Mutating a minibinder against a DUF732 domain-containing protein from Actinomycetes

Target sequence: MRRHATTVAVLLAAGLALAGCSNSSDTADAKPSPSKTVDKKETFLTAARAAGFKSWIEKPPSDDELADFPSEWCTALNEGHSVDWLFNEGGLYPYGTDWGTKKPEAYQLLVMGVKVYCPKHEGQVKEELRATGEY

Starting binder sequence: NPLLALYSEASFERTRDGLRAAIDQDPALVDIFIRFYEGQLEAAEQDKGEDSEEVKKARRKFLKRILRVLRSIREKLEAAQQ

In silico complex, binder last:
């Protein structure tokens, strides 16, 4: 007799739906008169493109998709998450549907994003990456 | 927009935890879940429905994030078999 076991897998709807652009408040750098007048998005994108990652030669990410990562990384770091969490349980490793990034490239990209968007975490991130032996 | 709440961090965490728990019981489910969410993402990328662009973008980001977790789980399962 078939049970509703398959229905249970489909009924992960509560967990299914939908992640938050509630994180869009993270881009609310509505800090009045920040000491930094530089566009963080353009600064990050310029640095990321200048890195010349070989993984992006044939299938580069779009500017919009790439620019989503540093704000999400910084939100997670502000909440106390580790780099390992970002790249595993957090689902924030920098790749998309048609593009990818090798780990050495992803480490550099993470540091670039953190340096621009949340420099207070740069030290932590570099220390965690050095502990992996691969930074 | 109330639809954005469906894509919250809490929703991501619940989904991730549910998928991981199911895969812990039956590792073969990881490939099934990846195929399911790839299909959901493809549909979301082609969606011309009535939802705002903000909601559509949130859904695509959510689905991509779930897929990244599932692929990380699959990679670890494959490494454990070696």
């Amino acid at each position: 007799m078939r049970r509703h076991a398959t229905t249970v897998a489909v009924l992960l709807a509560a967990g299914l739906a939908l992640a938050g652009c509630s994180n869009s408040s993270d881009t609310a750098d509505a800090k009045p008169s920040p000491s930094k007048t530089v566009d963080k998005k353009e600064t990050f994108l310029t640095a990321a493109r200048a890195a010349g990652f070989k993984s992006w030669i044939e299938k580069p990410p779009s500017d919009d998709e790439l620019a989503d990562f540093p704000s999400e990384w910084c939100t997670a770091l502000n909440e106390g998450h580790s780099v390992d969490w970002l790249f595993n349980e957090g689902g924030l490793y920098p790749y998309g549907t048609d593009w990818g990034t090798k780990k050495p490239e992803a480490y550099q990209l993470l540091v670039m994003g953190v340096k621009v968007y949340c420099p207070k975490h740069e030290g932590q991130v570099k220390e965690e990456l050095r502990a992996t032996g691969e930074y | 927009n109330p639809l954005l709440a469906l894509y919250s961090e809490a929703s991501f965490e619940r989904t991730r935890d549910g998928l991981r728990a199911a895969i812990d019981q039956d590792p073969a489910l990881v490939d099934i879940f990846i195929r399911f969410y790839e299909g959901q993402l493809e549909a979301a990328e082609q969606d011309k429905g009535e939802d705002s662009e903000e909601v559509k973008k949130a859904r695509r980001k959510f689905l991509k994030r779930i897929l990244r977790v599932l692929r990380s789980i699959r990679e670890k399962l494959e490494a454990a078999q070696q």

The structures and binding effects described here may be plausible, but all are computed and none is measured.

Step 1. If R68A goes into the starting binder, our first template, is the complex predicted to be more or less stable? Result: About equally stable. R68, in binder helix 4, lies against target F69, G91 and Y95 and hydrogen-bonds to the backbone of G91, Y93 and Y95. Alanine keeps contact with G91 and Y95, including a backbone hydrogen bond to Y95. The binder resettles, with its L67 and R71 bonding to target Y95 and its E75 pairing with target K103, which may offset the losses. The template stays.

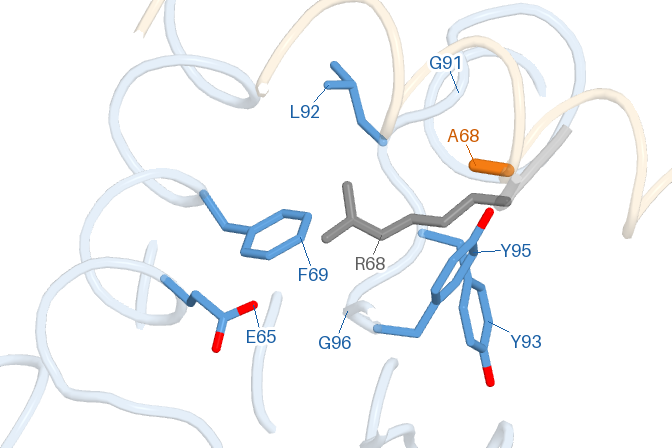
R68A near target F69, G91, Y93 and Y95, with the old side chain gray, the new one orange and target residues blue. In every panel, a dashed line is a polar contact in that particular model; some don't hold up in repeat predictions, and the text doesn't count them.

Step 2. What is the expected binding outcome of F12L+L19Y? Result: Probably diminished binding. Both sites are in binder helix 2. F12 rests on target G90, a loop glycine that leaves room for a flat ring to approach the backbone. Leucine loses that contact, and position 19 has no lasting contact before or after. The missing ring is a plausible cause, though the mutations are not separated.

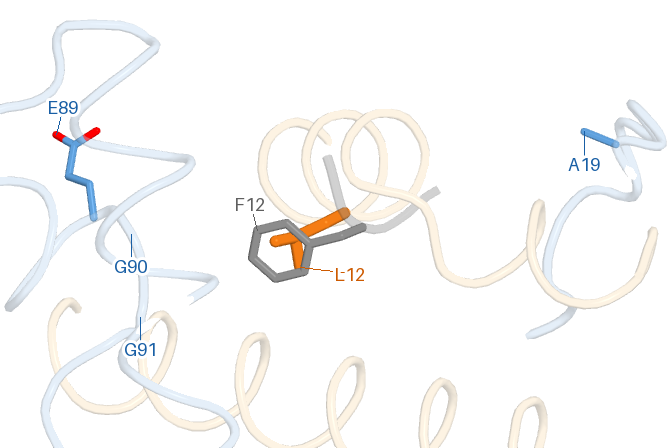
F12L with target A19, E89, G90 and G91.

Step 3. True or false: relative to the template, R71H is predicted to favor binding. Result: True. In binder helix 4, arginine and histidine both lean against target Y95. A compact, mostly neutral ring may suit that tyrosine, but the binder also moves and the contacts do not explain the gain. This variant becomes the template.

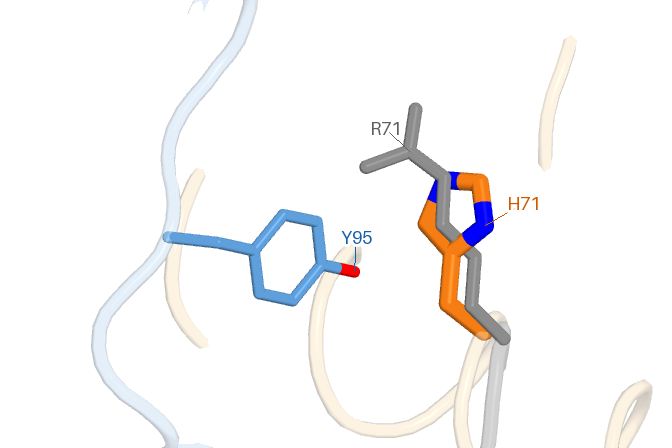
R71H beside target Y95.

Step 4. What's the likely effect of K64R+S72E? Result: Likely a large loss in binding. In the template's helix 4, K64 forms a salt bridge with target E65, and S72 hydrogen-bonds to target N88. The variant cannot be placed reliably on the target. Arginine preserves the charge at 64, so the longer, acidic side chain at 72 is the more natural suspect, but either could be responsible.

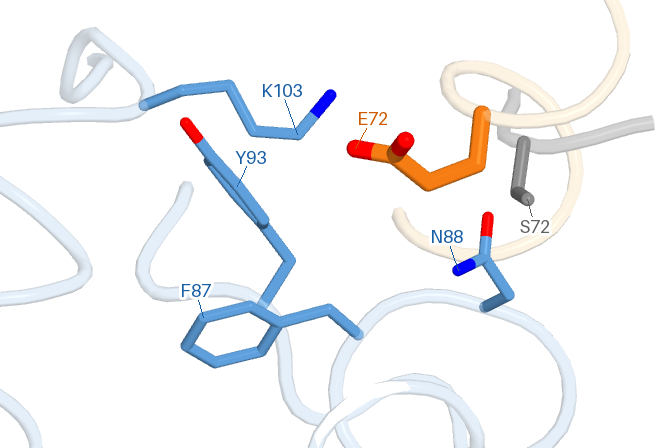
S72E with target F87, N88, Y93 and K103.

Step 5. Is the predicted effect of R65Q on affinity enhancing, neutral or detrimental? Result: Strongly detrimental. R65, in binder helix 4, hydrogen-bonds to the backbone of target G90 and lies along G90, G91 and L92. With the shorter, uncharged glutamine, no dependable binding arrangement emerges. This loop probably needs arginine's reach and its flat, hydrogen-bonding guanidinium group.

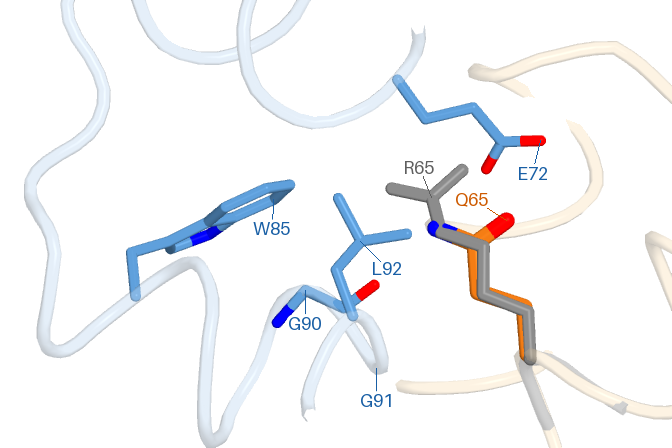
R65Q laid onto the earlier design's pose, with target E72, W85, G90, G91 and L92.

Step 6. What does R16Y+K57R do to predicted affinity for the target? Result: Lowers it. In binder helix 2, tyrosine still touches target E89 but loses the hydrogen bond R16 makes to its backbone. In helix 4, R57 keeps the salt bridge to target D68 and adds a bond to the backbone of target D64. The binder moves, however, and its R68 loses backbone bonds to target Y93 and Y95, while its S72 releases target N88. A looser hold on the loop may outweigh the new bond.

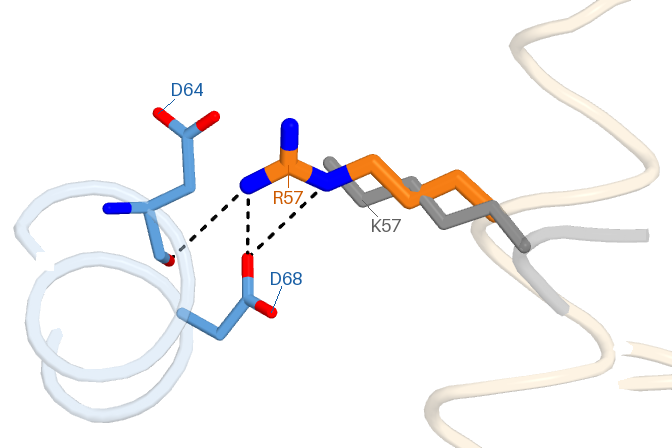
K57R with target D64 and D68.

Step 7. With K61R+R65E in the binder, is the modelled complex more or less stable? Result: Much less stable. K61, in binder helix 4, touches target D68 and forms a salt bridge with target E72. The variant finds no convincing placement. R61 remains positive, whereas glutamate at 65 removes the arginine bonded to target G90 and brings negative charge toward an acidic surface. Step 5 suggests that losing R65 could be enough.

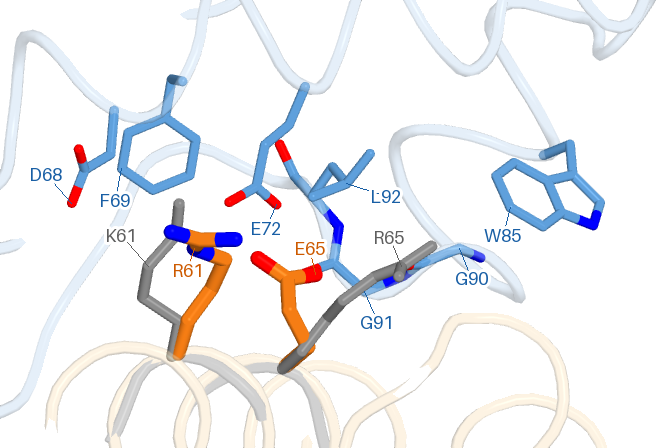
K61R+R65E laid onto the earlier design's pose, with target D68, E72, G90, G91 and L92.

Step 8. What binding outcome is expected from Q40K? Result: Probably unchanged binding. Position 40, in binder helix 3, makes no persistent contact as either residue. The binder shifts, but the added charge is presumably too remote to matter. The template stays.

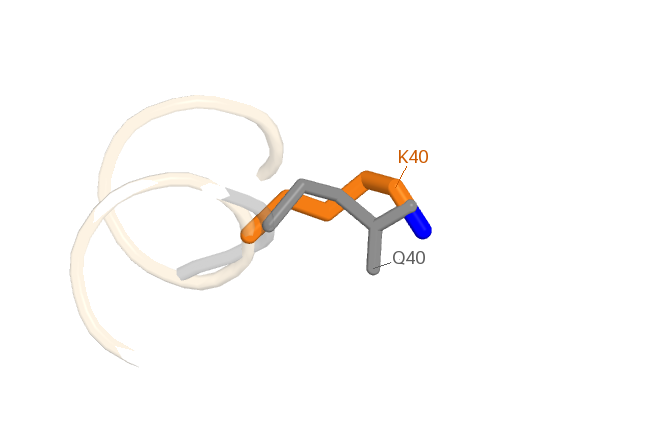
Q40K, with no target residue close enough to be drawn.

Step 9. True or false: F12R is predicted to favor binding over the template. Result: False; it is predicted to disfavor binding strongly. The ring that covers target G90 gives way to a flexible, charged side chain, and the complex can no longer be modelled with confidence. Along with step 2, this suggests that the site prefers an aromatic face, despite the target's acidic residues.

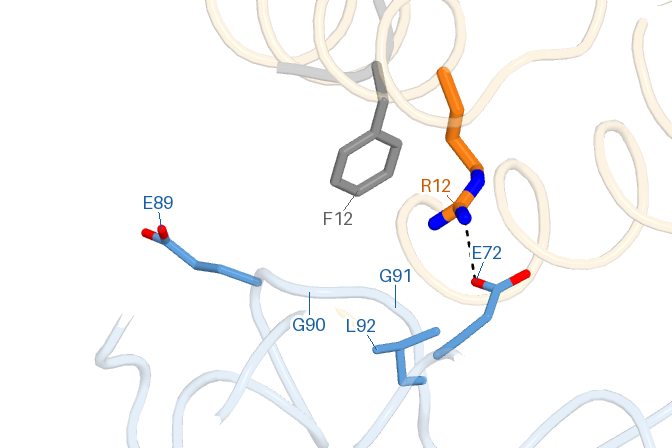
F12R with target E72, E89, G90, G91 and L92.

Step 10. What's the likely effect of S11A+E78R? Result: Likely a loss in binding. Neither position 11 in binder helix 2 nor position 78 in helix 4 engages the target consistently, before or after. Yet the binder repositions and its R65 loses contact with target G91. The effect seems indirect and cannot be assigned to either mutation.

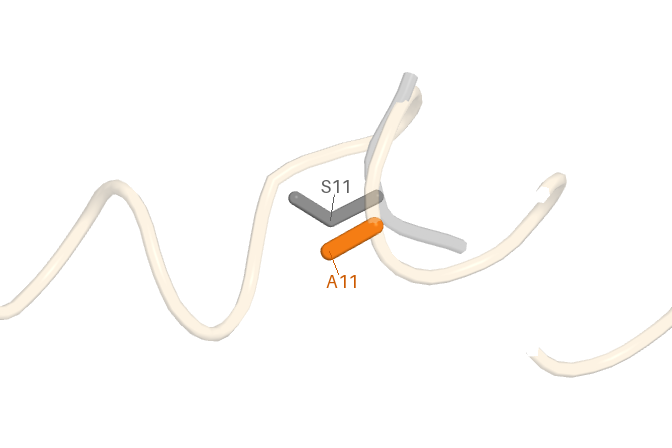
S11A, with no target residue near enough to be drawn.

Step 11. How should the predicted effect of F36E+S72A be classified: enhancing, neutral or detrimental? Result: Enhancing. Position 36, in binder helix 3, stays out of regular contact. At 72, a small methyl group nestles against target N88 in place of serine's hydrogen bond. The binder adjusts, and its E45 gains a hydrogen bond to target T97. The serine hydroxyl appears dispensable, but neither mutation can take sole credit. Both join R71H in the template.

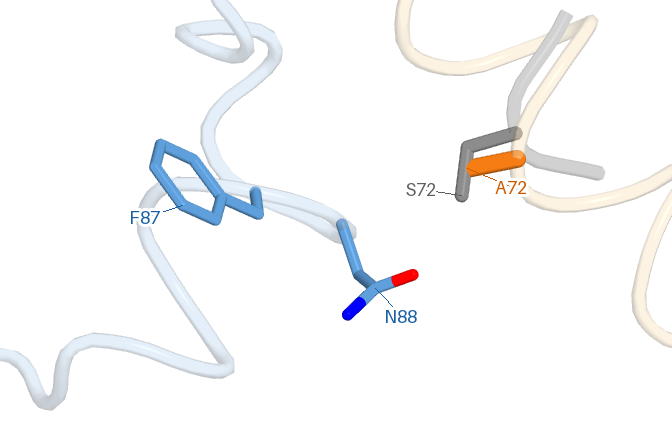
S72A beside target F87 and N88.

Step 12. What does R68E+V69A do to predicted affinity? Result: Lowers it sharply. In the template's helix 4, R68 bonds to the target's loop backbone and V69 only grazes target N88 through G91. The variant has no trustworthy bound arrangement. Since alanine at 68 is tolerated in step 1, adding negative charge may matter more than removing arginine, although V69A could contribute.

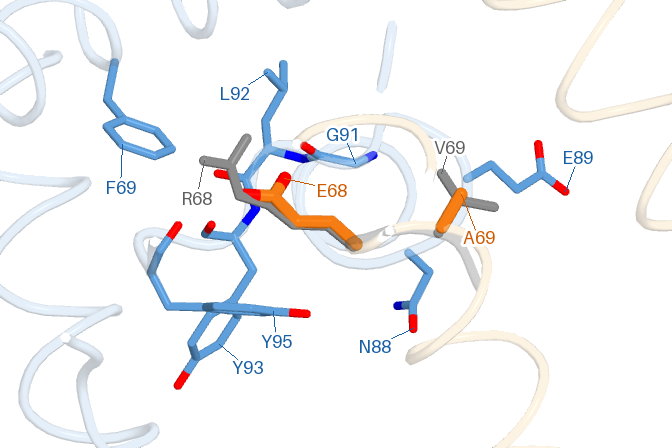
R68E+V69A laid onto the earlier design's pose, with target F69, N88, E89, G91, Y93 and Y95.

Step 13. If the binder takes R65K+K76R, is the computed complex more or less stable? Result: Less stable. Lysine at 65 loses the backbone bond to target G90 and merely brushes the loop, and binder K61 loses its close fit against target D68. There are gains: R76 in helix 4 bonds to target N88, binder R16 and R20 pair with target E89, and binder H71 settles against target Y95. These apparently fall short, suggesting that charge alone cannot replace R65.

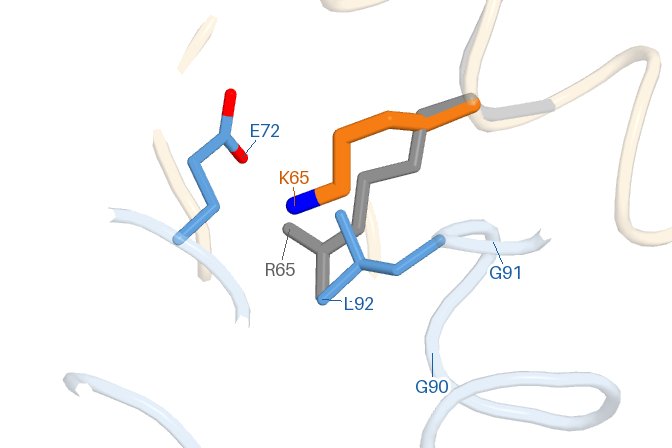
R65K with target E72, G90, G91 and L92, the old binder laid onto the new pose.

Step 14. What is the expected binding outcome of K61D? Result: Probably greatly diminished binding. The salt bridge to target E72 disappears, and aspartate sits near the like charge of target D68. The binder shifts and its R68 loses the backbone bond to target G91. Binder H71 gains contact with target Y95 and binder E75 pairs with target K103, but repulsion and the lost bonds probably dominate.

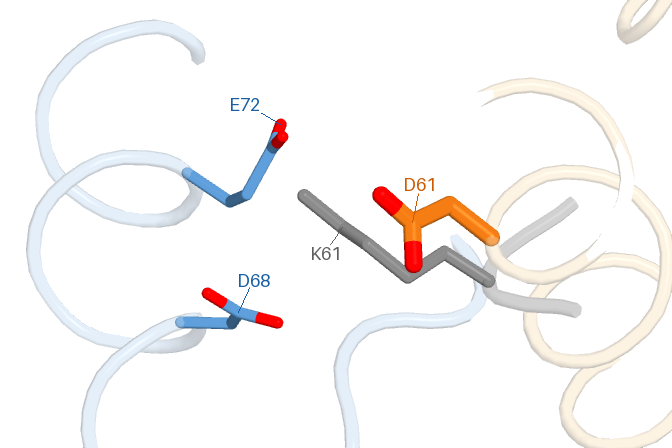
K61D with target D68 and E72.

Step 15. True or false: relative to the template, N1S is predicted to favor binding. Result: False; predicted binding is essentially unaffected. This residue begins the binder's terminal loop and has no sustained target contact in either form. A salt bridge appears between binder K61 and target D68 as the binder moves, without evident benefit. The template stays.

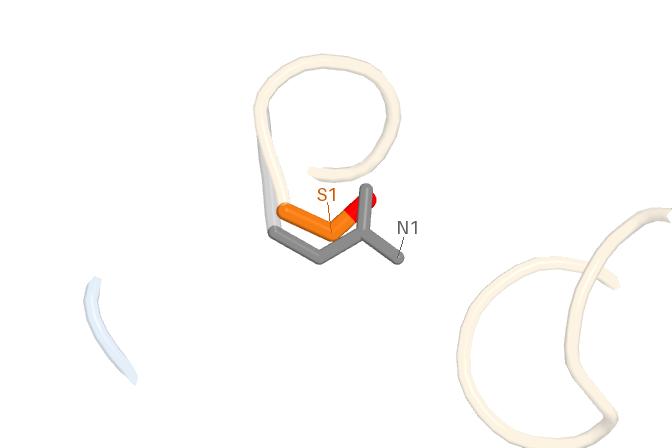
N1S with the old binder laid onto the new pose and no target residue close enough to be drawn.

Step 16. What effect is likely from R68V+H71R? Result: Likely a large loss in binding. Valine touches target G91, Y93 and Y95, but the backbone hydrogen bonds and the contact with target F69 are gone. R71 bonds to and rests against target Y95, while other contacts rearrange. H71R reverses the favorable mutation of step 3, and branched valine may suit the helix and loop less well than the alanine of step 1. Their shares are unresolved.

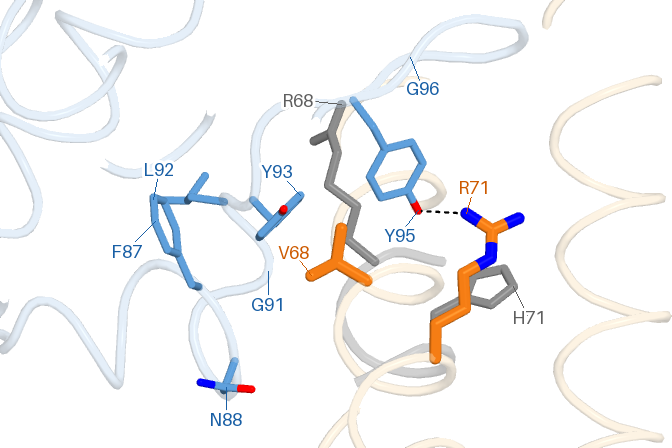
R68V+H71R with target F87, N88, G91, L92, Y93, Y95 and G96.

Step 17. Is F12I predicted to be enhancing, neutral or detrimental? Result: Strongly detrimental. Like leucine, isoleucine fails to hold contact with target G90. In the altered fit, binder K64 lies against target E65, but binder E45 loses its bond to target T97 and binder R68 its bond to the backbone of target Y93. Hydrophobicity alone seems insufficient at 12; the ring's shape probably matters.

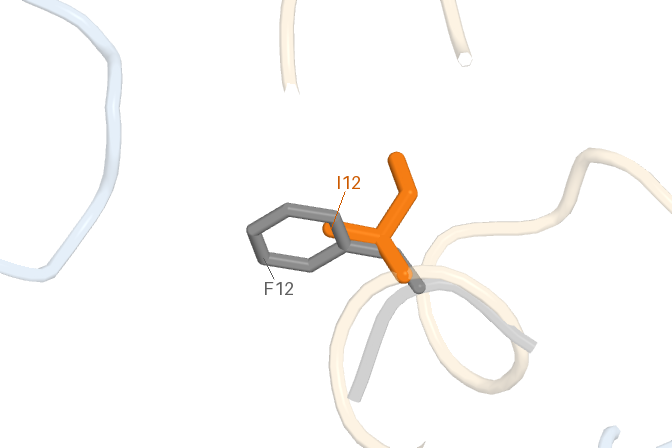
F12I with the old binder laid onto the new pose and no target residue near enough to be drawn.

Step 18. What does K76H do to predicted affinity for the target? Result: Leaves it about unchanged. Lysine only skims target N88, while histidine hydrogen-bonds to it. The binder also shifts, and its E45 loses the bond to target T97, so the changes may cancel. The template stays.

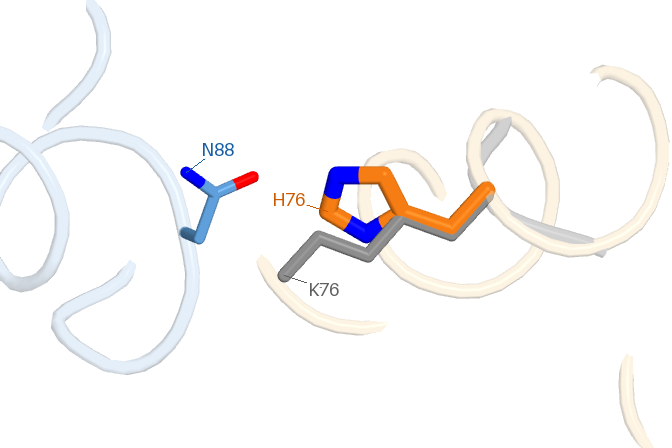
K76H beside target N88, the old binder laid onto the new pose.

The best design is the template from step 11, carrying F36E+R71H+S72A. Its predicted binding is far better than the starting binder's, and its interface is modelled with confidence.

Final binder sequence: NPLLALYSEASFERTRDGLRAAIDQDPALVDIFIREYEGQLEAAEQDKGEDSEEVKKARRKFLKRILRVLHAIREKLEAAQQ

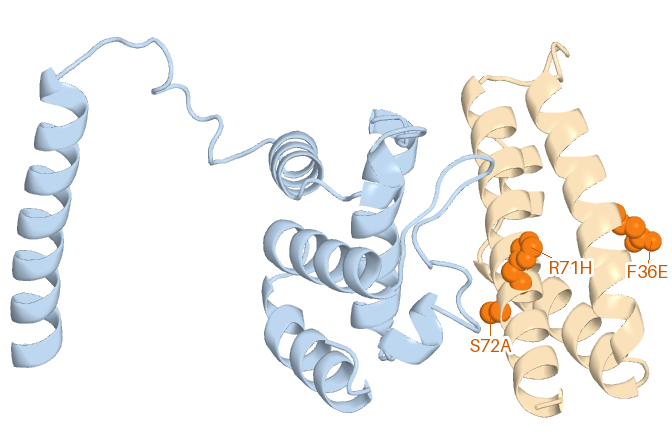
The whole final complex, with the target pale blue, the binder pale orange and side chains that differ from the start as orange spheres.

The predictions favor a binder that grips the target's loop from N88 to T97, largely through its backbone, and offers positive charge to the acidic helix nearby. On the loop, the clearest preferences are for binder F12, with its flat ring over target G90, and binder R65, bonded to the same glycine. Binder R16 bonds to target E89, and binder R68 to target G91, Y93 and Y95, although alanine can replace R68 in the starting design. Along the helix, binder K57, K61 and K64 pair with target D68, E72 and E65, respectively, with the strongest evidence for a positive side chain at 61.

At the binder's edge, the predictions favor histidine at 71 and a small residue at 72, where alanine is supported only together with F36E. They argue against aliphatic or charged replacements for F12, shorter side chains at 65 and aspartate at 61. Glutamate at 65, 68 or 72 and valine at 68 also look worth avoiding, though each appears only alongside another mutation.